The starting design is a helical minibinder of 68 residues that rests mainly by its fourth helix against a DUF1697 domain-containing protein from Christiangramia. Every structure and outcome here comes from computation, with no laboratory measurement behind it.

Target sequence: MRTHIAILRGINVGGKRKVLMKDLKEVFEKLEFKNVQTYIQSGNIIFDAEKKLSNSSIERQIEDAMASKYDFQVSVIVRTSDQLKKIITENPFQPIENIKKHYLVFLKDKPAAEHVSLIEKTDSDDSFRIVDDHIYVRYASRYSDSKLSNNFFENKLKVPASTRNWKTLHKLLEISNSK

Starting binder: DEEARRRVLRYIADFFVENGMVEAFREFRRRYGGRSASELIDAFFEAVGKFLSEPKLDGIYMELADLQ

Backbone model:
């Protein structure tokens, strides 16, 4: 068994695509994942799965189960706990002076080089760095006021994405280590 | 928890005030002020969600969720 974190895209936003955390836990348990724990209603799940399963295989299993239970589809991004630790450690915007300004964008796939080249021309007060299938973002002001939204990155990179703040990443790693 | 609830309620108050909706916040607090952080977030989006673009909704939701 290996510990994984699942990041769900766009559930419970604006009173839409509603998913109860207790129901989400049951979905994961019916897939026979072990030690399932949810963290906050944005859809973060820590769980154990067999080592032979790839992240993409786990993503597809969860996505199919969600589509069977709900009348909407949910993109799912899975990382191992070791992968999350590396992602946190490799943040190019260190030291972090204001944790509230720092976010990570999970990308479902590595974006095409031409899309990366184009998005790097964006004129903004915010800073970002694309590293493989992740984007490190440091916002100049509030996340909700920036044009560098989750939708902006998805549309420019042509890859499904889900964004979390730095405090949430640390909490997810903490939970994954306490199992 | 009580601190999470207070943080969320303050964010919601600031949103209403910034948008000139002080009377709407007074009614919101009367109706929902004692609810949990997650219930406040749900009630807030039920009240204002259809007036906001999807990118703005995502942004506000992430900020509110992180206050829990």
């Amino acid at each position: 068994m290996r510990t994984h974190i699942a990041i769900l895209r766009g559930i419970n936003v604006g009173g839409k695509r509603k998913v109860l955390m207790k129901d989400l836990k049951e979905v994961f348990e019916k897939l026979e994942f072990k030690n399932v724990q949810t963290y906050i209603q944005s859809g973060n799940i820590i769980f154990d799965a067999e080592k032979k399963l790839s992240n993409s295989s786990i993503e597809r299993q969860i996505e199919d189960a969600m589509a069977s239970k709900y009348d909407f589809q949910v993109s799912v991004i899975v990382r191992t706990s070791d992968q999350l630790k590396k992602i946190i450690t490799e943040n190019p915007f260190q030291p972090i002076e204001n944790i509230k300004k720092h976010y990570l964008v999970f990308l479902k796939d590595k974006p095409a080089a031409e899309h990366v080249s184009l998005i790097e021309k964006t004129d903004s007060d915010d800073s970002f760095r694309i590293v493989d299938d992740h984007i490190y973002v440091r916002y100049a002001s509030r996340y909700s006021d920036s044009k560098l939204s989750n939708n902006f990155f998805e549309n420019k990179l042509k890859v499904p994405a889900s964004t979390r703040n730095w405090k949430t990443l640390h909490k997810l790693l903490e939970i994954s280590n306490s199992k | 928890d009580e601190e999470a609830r207070r943080r969320v309620l303050r964010y919601i108050a600031d949103f209403f005030v910034e948008n000139g909706m002080v009377e709407a916040f007074r009614e919101f607090r009367r109706r929902y002020g004692g609810r949990s952080a997650s219930e406040l977030i749900d009630a807030f989006f039920e009240a204002v969600g259809k007036f906001l673009s999807e990118p703005k909704l995502d942004g506000i939701y992430m900020e509110l969720a992180d206050l829990q």

On that helix, Y61 lies against the target's N12, V13, Q41 and S42. The binder's K56, M62 and E63 engage the target stretch from Y143 to D145, while P55 meets target N151 and D66 reaches target N165. From other helices, F45 covers target G14, E18 pairs with target R142, and R7 sits near the like charge of target K167. Each variant is made from the best design so far, called the working design, and compared with it.

## E63L with A65I

Could E63L and A65I, both on helix 4, cost the binder some of its grip? Yes, the predicted grip loosens. E63 hydrogen-bonds to the backbone of target Y143 and S144 and to the S144 side chain, while A65 only grazes target I40 and S42. The variant cannot be placed reliably. Leucine cannot make glutamate's hydrogen bonds, but this pair alone does not tell us which replacement is responsible.

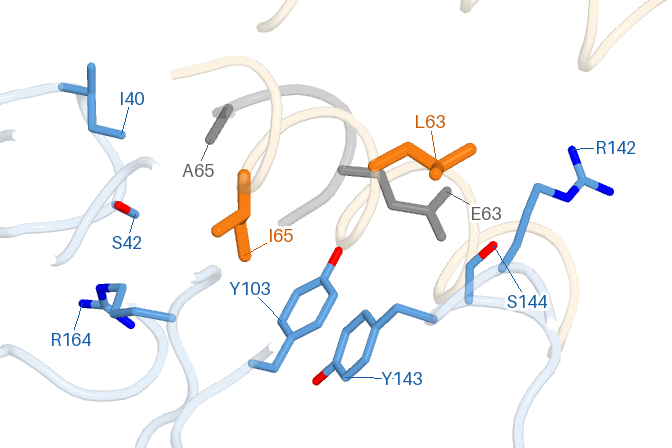
E63L and A65I, laid onto the earlier design's pose near target I40, S42, Y143 and S144, with old side chains gray, new ones orange and target residues blue. In every panel, a dashed line is a polar contact in that particular model; a bond that most other predictions lack is treated as absent in the text.

## D66N

Is the binder worse after D66N? Yes, it is predicted to bind worse. Near the end of helix 4, D66 hydrogen-bonds to target N165 and T168, whereas the variant has no dependable placement. Asparagine is about the same size, which suggests that the negative charge, or the pair of accepting oxygens, matters here.

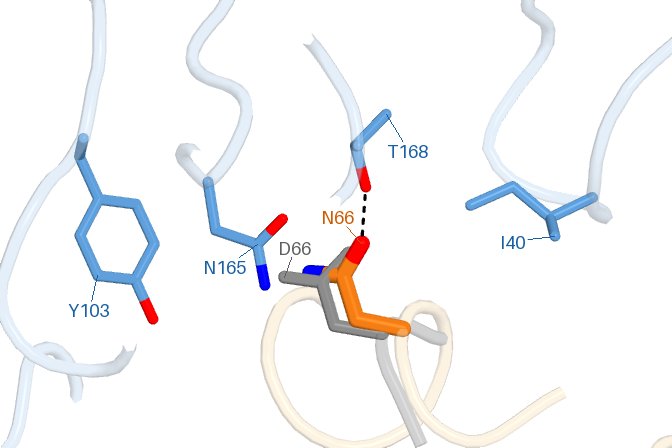
D66N beside target I40, Y103, N165 and T168.

## E63L alone

Does E63L by itself improve recognition of the target? No, modelled recognition worsens. The binder's position is again uncertain, so this replacement does harm even without A65I. The likely reason is that leucine offers only hydrocarbon to the polar groups of target Y143 and S144.

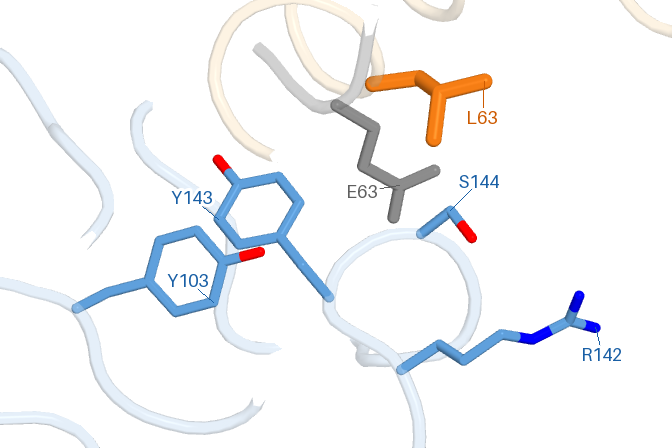
E63L beside target Y103, R142, Y143 and S144.

## G59M

Would you call the G59M variant better, worse or a tie? Better, by a large predicted margin. Glycine on helix 4 scarcely reaches target Y143 and S144, whereas methionine packs against both and extends to S146 and S149. Its flexible, nonpolar side chain probably fills unused space, and it may also steady the helix. Although binder Y61 loses its packing on target Q41 and its hydrogen bond to the S42 backbone, G59M joins the working design.

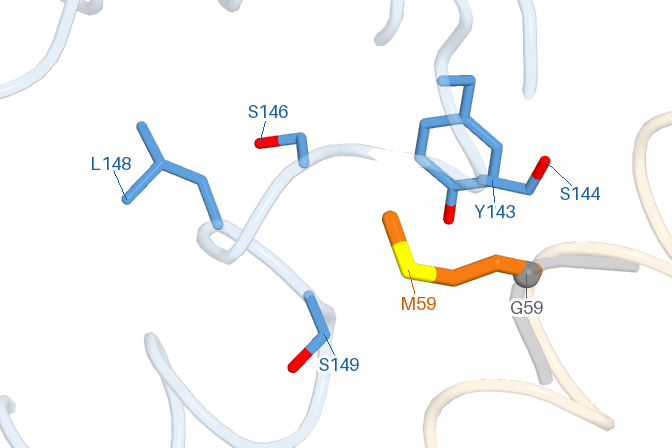
G59M among target Y143, S144, S146, L148 and S149.

## K56Q

Is the K56Q variant predicted to be the better binder? No, it is predicted to be far worse. K56, on helix 4, forms a salt bridge with target D145 and a hydrogen bond to the S144 backbone. With glutamine, no convincing arrangement emerges. An amide can still donate hydrogen bonds, so the missing charge and shorter reach are the likely causes.

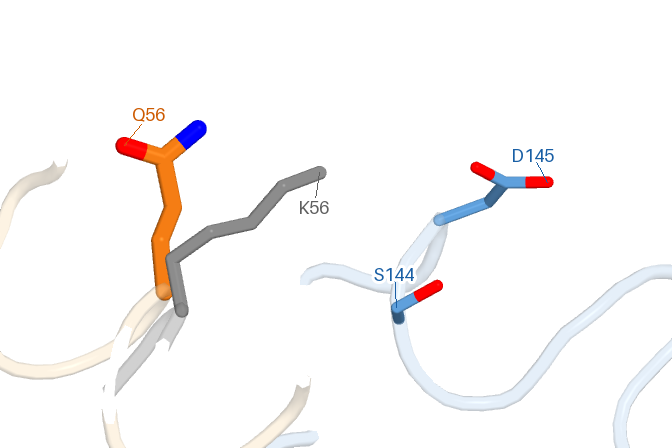
K56Q beside target S144 and D145.

## A65M

Does the A65M variant lose or gain affinity? It gains predicted affinity. In the working design, this helix 4 alanine has no consistent partner, while methionine reaches target Q41 and rests against it. The extra length plausibly buries more surface, and A65M is carried forward alongside G59M.

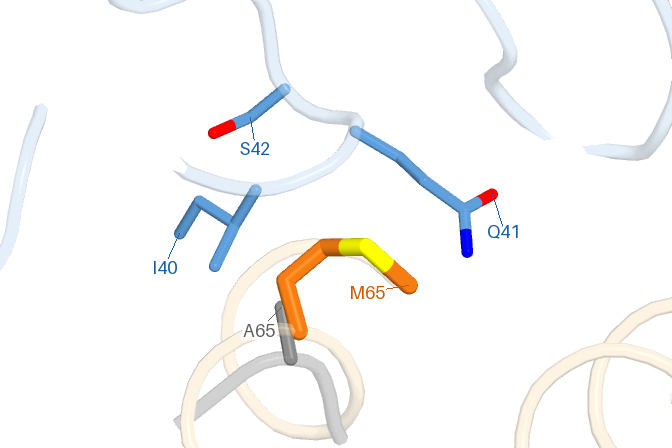
A65M beside target I40, Q41 and S42.

## E18Q with S38G

Could E18Q and S38G weaken the binder's hold? Yes, the computed hold loosens greatly. On helix 1, the salt bridge from E18 to target R142 becomes a hydrogen bond from Q18. On helix 3, S38 brushes target Q41, but glycine keeps no steady contact. Lost charge attraction, a more flexible helix, or both could account for the result.

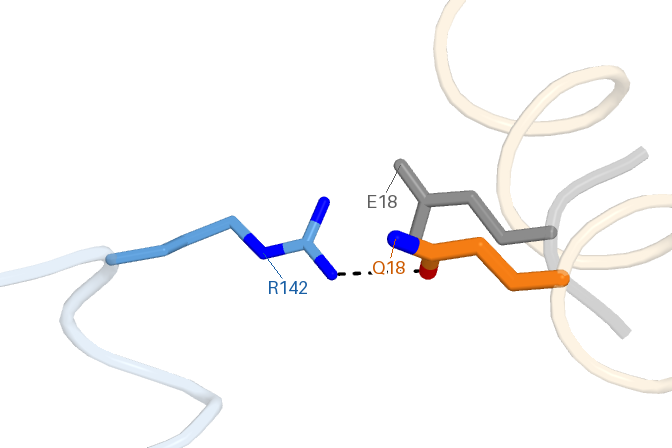
E18Q beside target R142.

## Y61F with E63W

Is the binder worse than the working design after Y61F and E63W? Yes, it is expected to bind far worse. Y61 lies against target N12, V13 and S42, and E63 fits along R142 to S144, hydrogen-bonding to Y143 and S144. The variant finds no clear seat. It removes a hydroxyl at one helix 4 position and exchanges a carboxylate for a bulky ring system at another, and we cannot separate those effects.

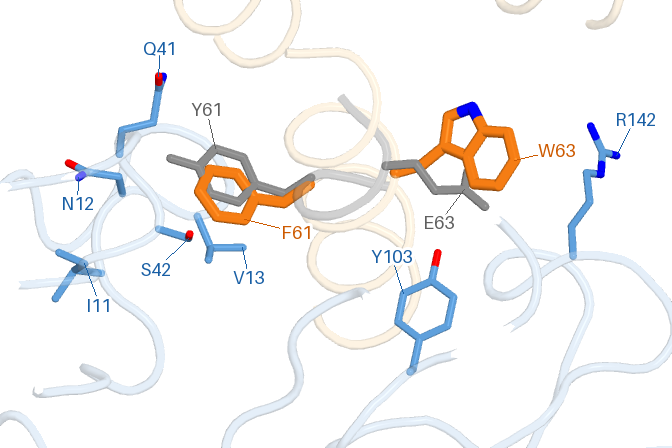
Y61F and E63W near target N12, V13, Q41, S42, Y103 and R142.

## M59W with M65N

Do M59W and M65N confer better recognition? No, predicted recognition worsens sharply. M59 nestles among target Y143, S144, S146 and S149, and M65 leans on Q41, but the variant's placement is too uncertain to assign new contacts. Tryptophan may be too bulky for the first site, or asparagine too short and polar for the second. Both helix 4 methionines stay.

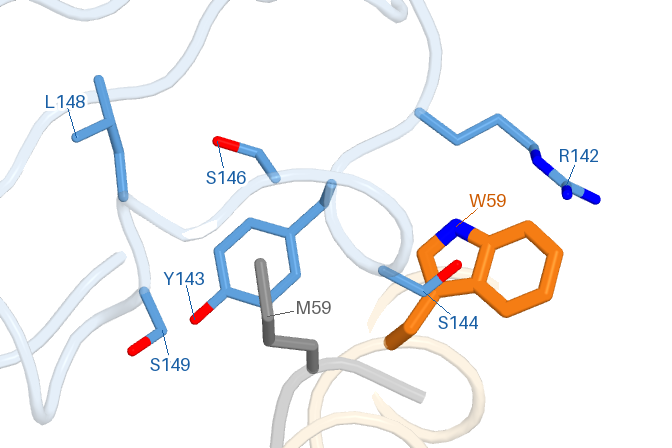
M59W among target R142, Y143, S144, S146, L148 and S149.

## D66A

Is D66A better, worse or a tie? Worse, in the prediction. D66 hydrogen-bonds to target N165 and, through its own backbone, to K167, while alanine only skims Y103 and N165. Binder M65 gains packing on target S42 and binder Q68 on target I40, but binder R7 comes close to the positive K167 again. As with D66N, removing the carboxylate appears costly.

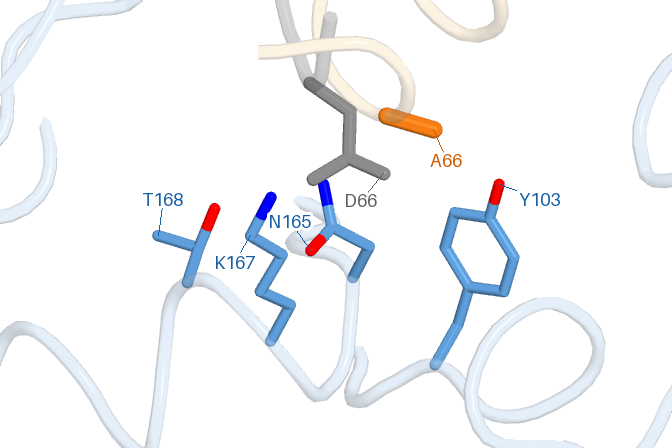
D66A beside target Y103, N165, K167 and T168.

## F45Q with Y61Q

Is the variant with F45Q and Y61Q predicted to bind better? Yes, it is. On helix 3, Q45 keeps phenylalanine's packing on target G14 and adds a hydrogen bond to its backbone. On helix 4, Q61 gives up tyrosine's packing on target N12 and S42, keeps V13, and hydrogen-bonds to the N12 backbone. Amides seem to suit the available backbone groups of this loop, though neither replacement can take the credit alone.

Elsewhere, binder S38 and D42 gain hydrogen bonds to target Q41, binder E46 forms a salt bridge with target K18, and D66 loses its hydrogen bond to target N165. Both glutamines enter the working design.

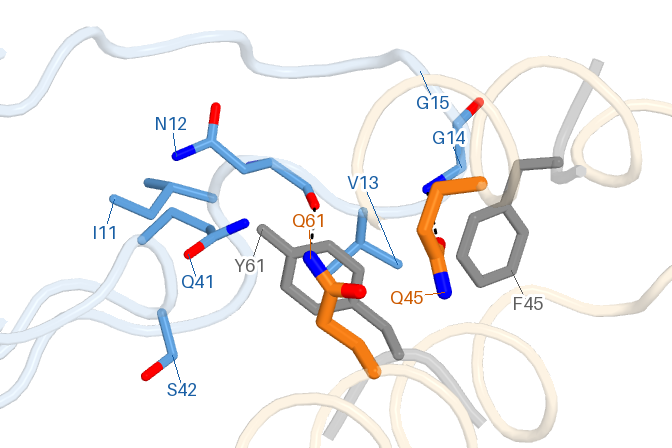
Y61Q and F45Q along target I11 to G15, with Q41 and S42.

## E54Q

Can you tell whether E54Q loses or gains affinity? It loses a great deal of predicted affinity. E54, on helix 4, is only marginally in touch with target R9 and V13. Q54 still grazes V13, and binder M62 gains packing on target R164. These contacts do not explain so large a loss, although longer-range attraction to R9 may contribute.

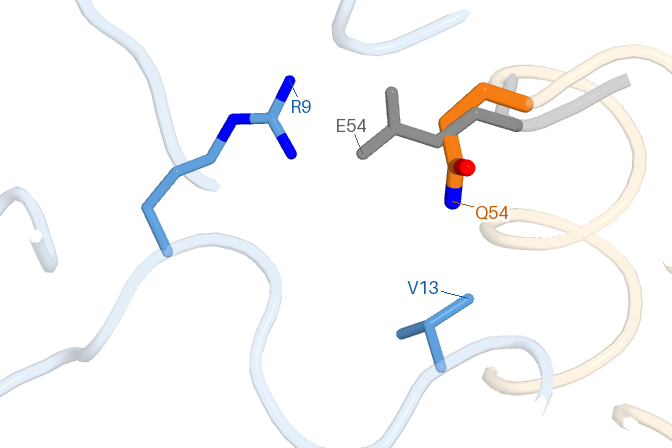
E54Q beside target R9 and V13.

## K56T

Could K56T cost the binder some grip? Yes, the modelled grip is much looser. The short, neutral threonine loses both the salt bridge to target D145 and the bond to the S144 backbone. Binder Q45 and Q61 gain hydrogen bonds to the backbone of target N12 and I11 respectively, and Q61 comes off V13. Together with K56Q, this points to a need for a long, positive side chain.

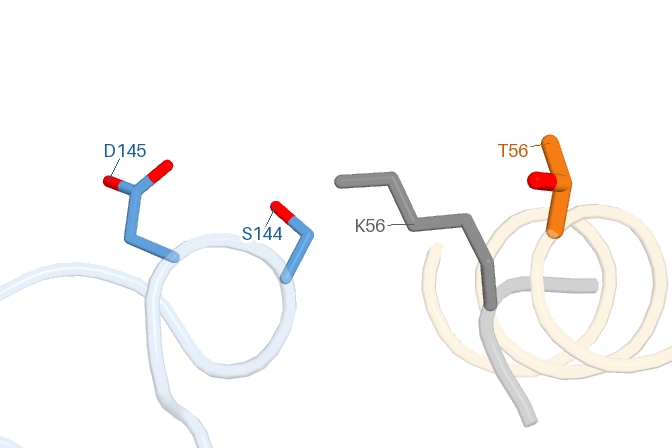
K56T beside target S144 and D145.

## L57Q

Is the binder worse after L57Q? Yes, its predicted binding is far worse. Leucine on helix 4 presses against target G14, whereas glutamine hardly meets V13 or G14. Helix 3 also loses the links from S38, Q45 and E46 to target Q41, G14 and K18 respectively. The nonpolar leucine may therefore help position both helices against the target.

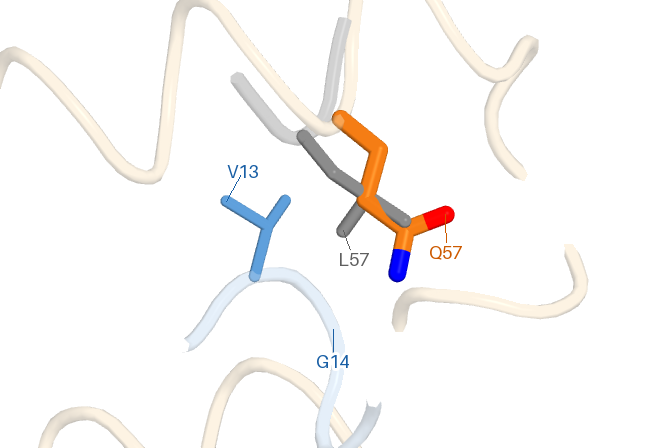
L57Q beside target V13 and G14.

## E63D

Does E63D improve recognition? No, computed recognition is much worse. Aspartate keeps the charge but is one methylene shorter, and it holds none of glutamate's contacts with target R142, Y143 and S144. Binder E18 also loses its salt bridge, and D42 and K56 lose hydrogen bonds, although Q45 and Q61 pick up contacts. Read alongside E63L, this suggests that the site needs both polarity and reach.

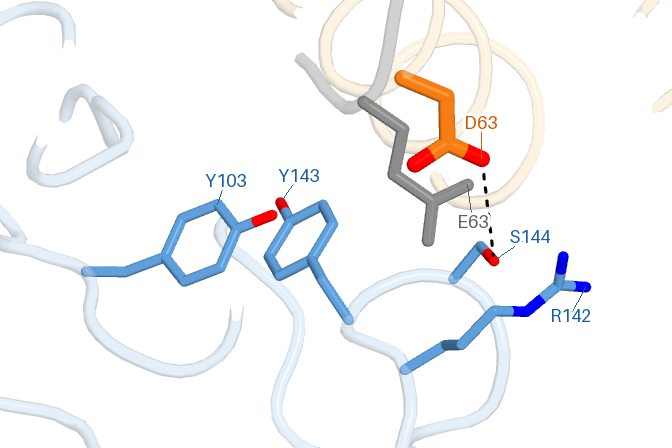
E63D beside target Y103, R142, Y143 and S144.

## What this target wants

The best design overall carries G59M, A65M, F45Q and Y61Q, and it is predicted to bind far better than the start, with a confidently modelled interface.

Final binder: DEEARRRVLRYIADFFVENGMVEAFREFRRRYGGRSASELIDAFQEAVGKFLSEPKLDMIQMELMDLQ

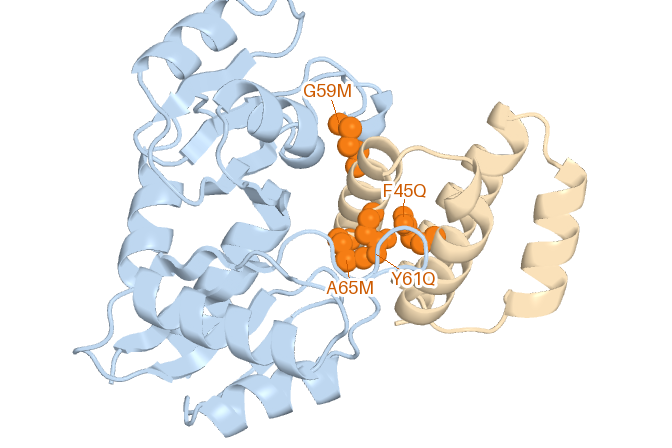
The whole final complex, with the target pale blue, the binder pale orange and the side chains that differ from the start as orange spheres.

The predictions favor an interface carried by helix 4 and anchored on the target's R142 to S149. There they favor lysine at binder position 56 to pair with D145, glutamate at 63 to reach the Y143 and S144 backbone, and methionine at 59 to fill the space alongside. Across the interface, they favor leucine at 57 against target G14 and methionine at 65 against I40, Q41 and S42. Glutamines at 45 and 61, supported only as a pair, offer hydrogen bonds to the backbone of the target's N12 to G14 loop.

The predictions also favor keeping the binder's acidic E54 and D66, and retaining E18 and S38, whose separate contributions are unknown. They argue against neutralizing the charges at 54, 56, 63 or 66, shortening the side chain at 63, making 57 polar, or exchanging the methionines together for tryptophan and asparagine. Even a conservative replacement can be costly in these models when it removes a charge or leaves a side chain short of its partner.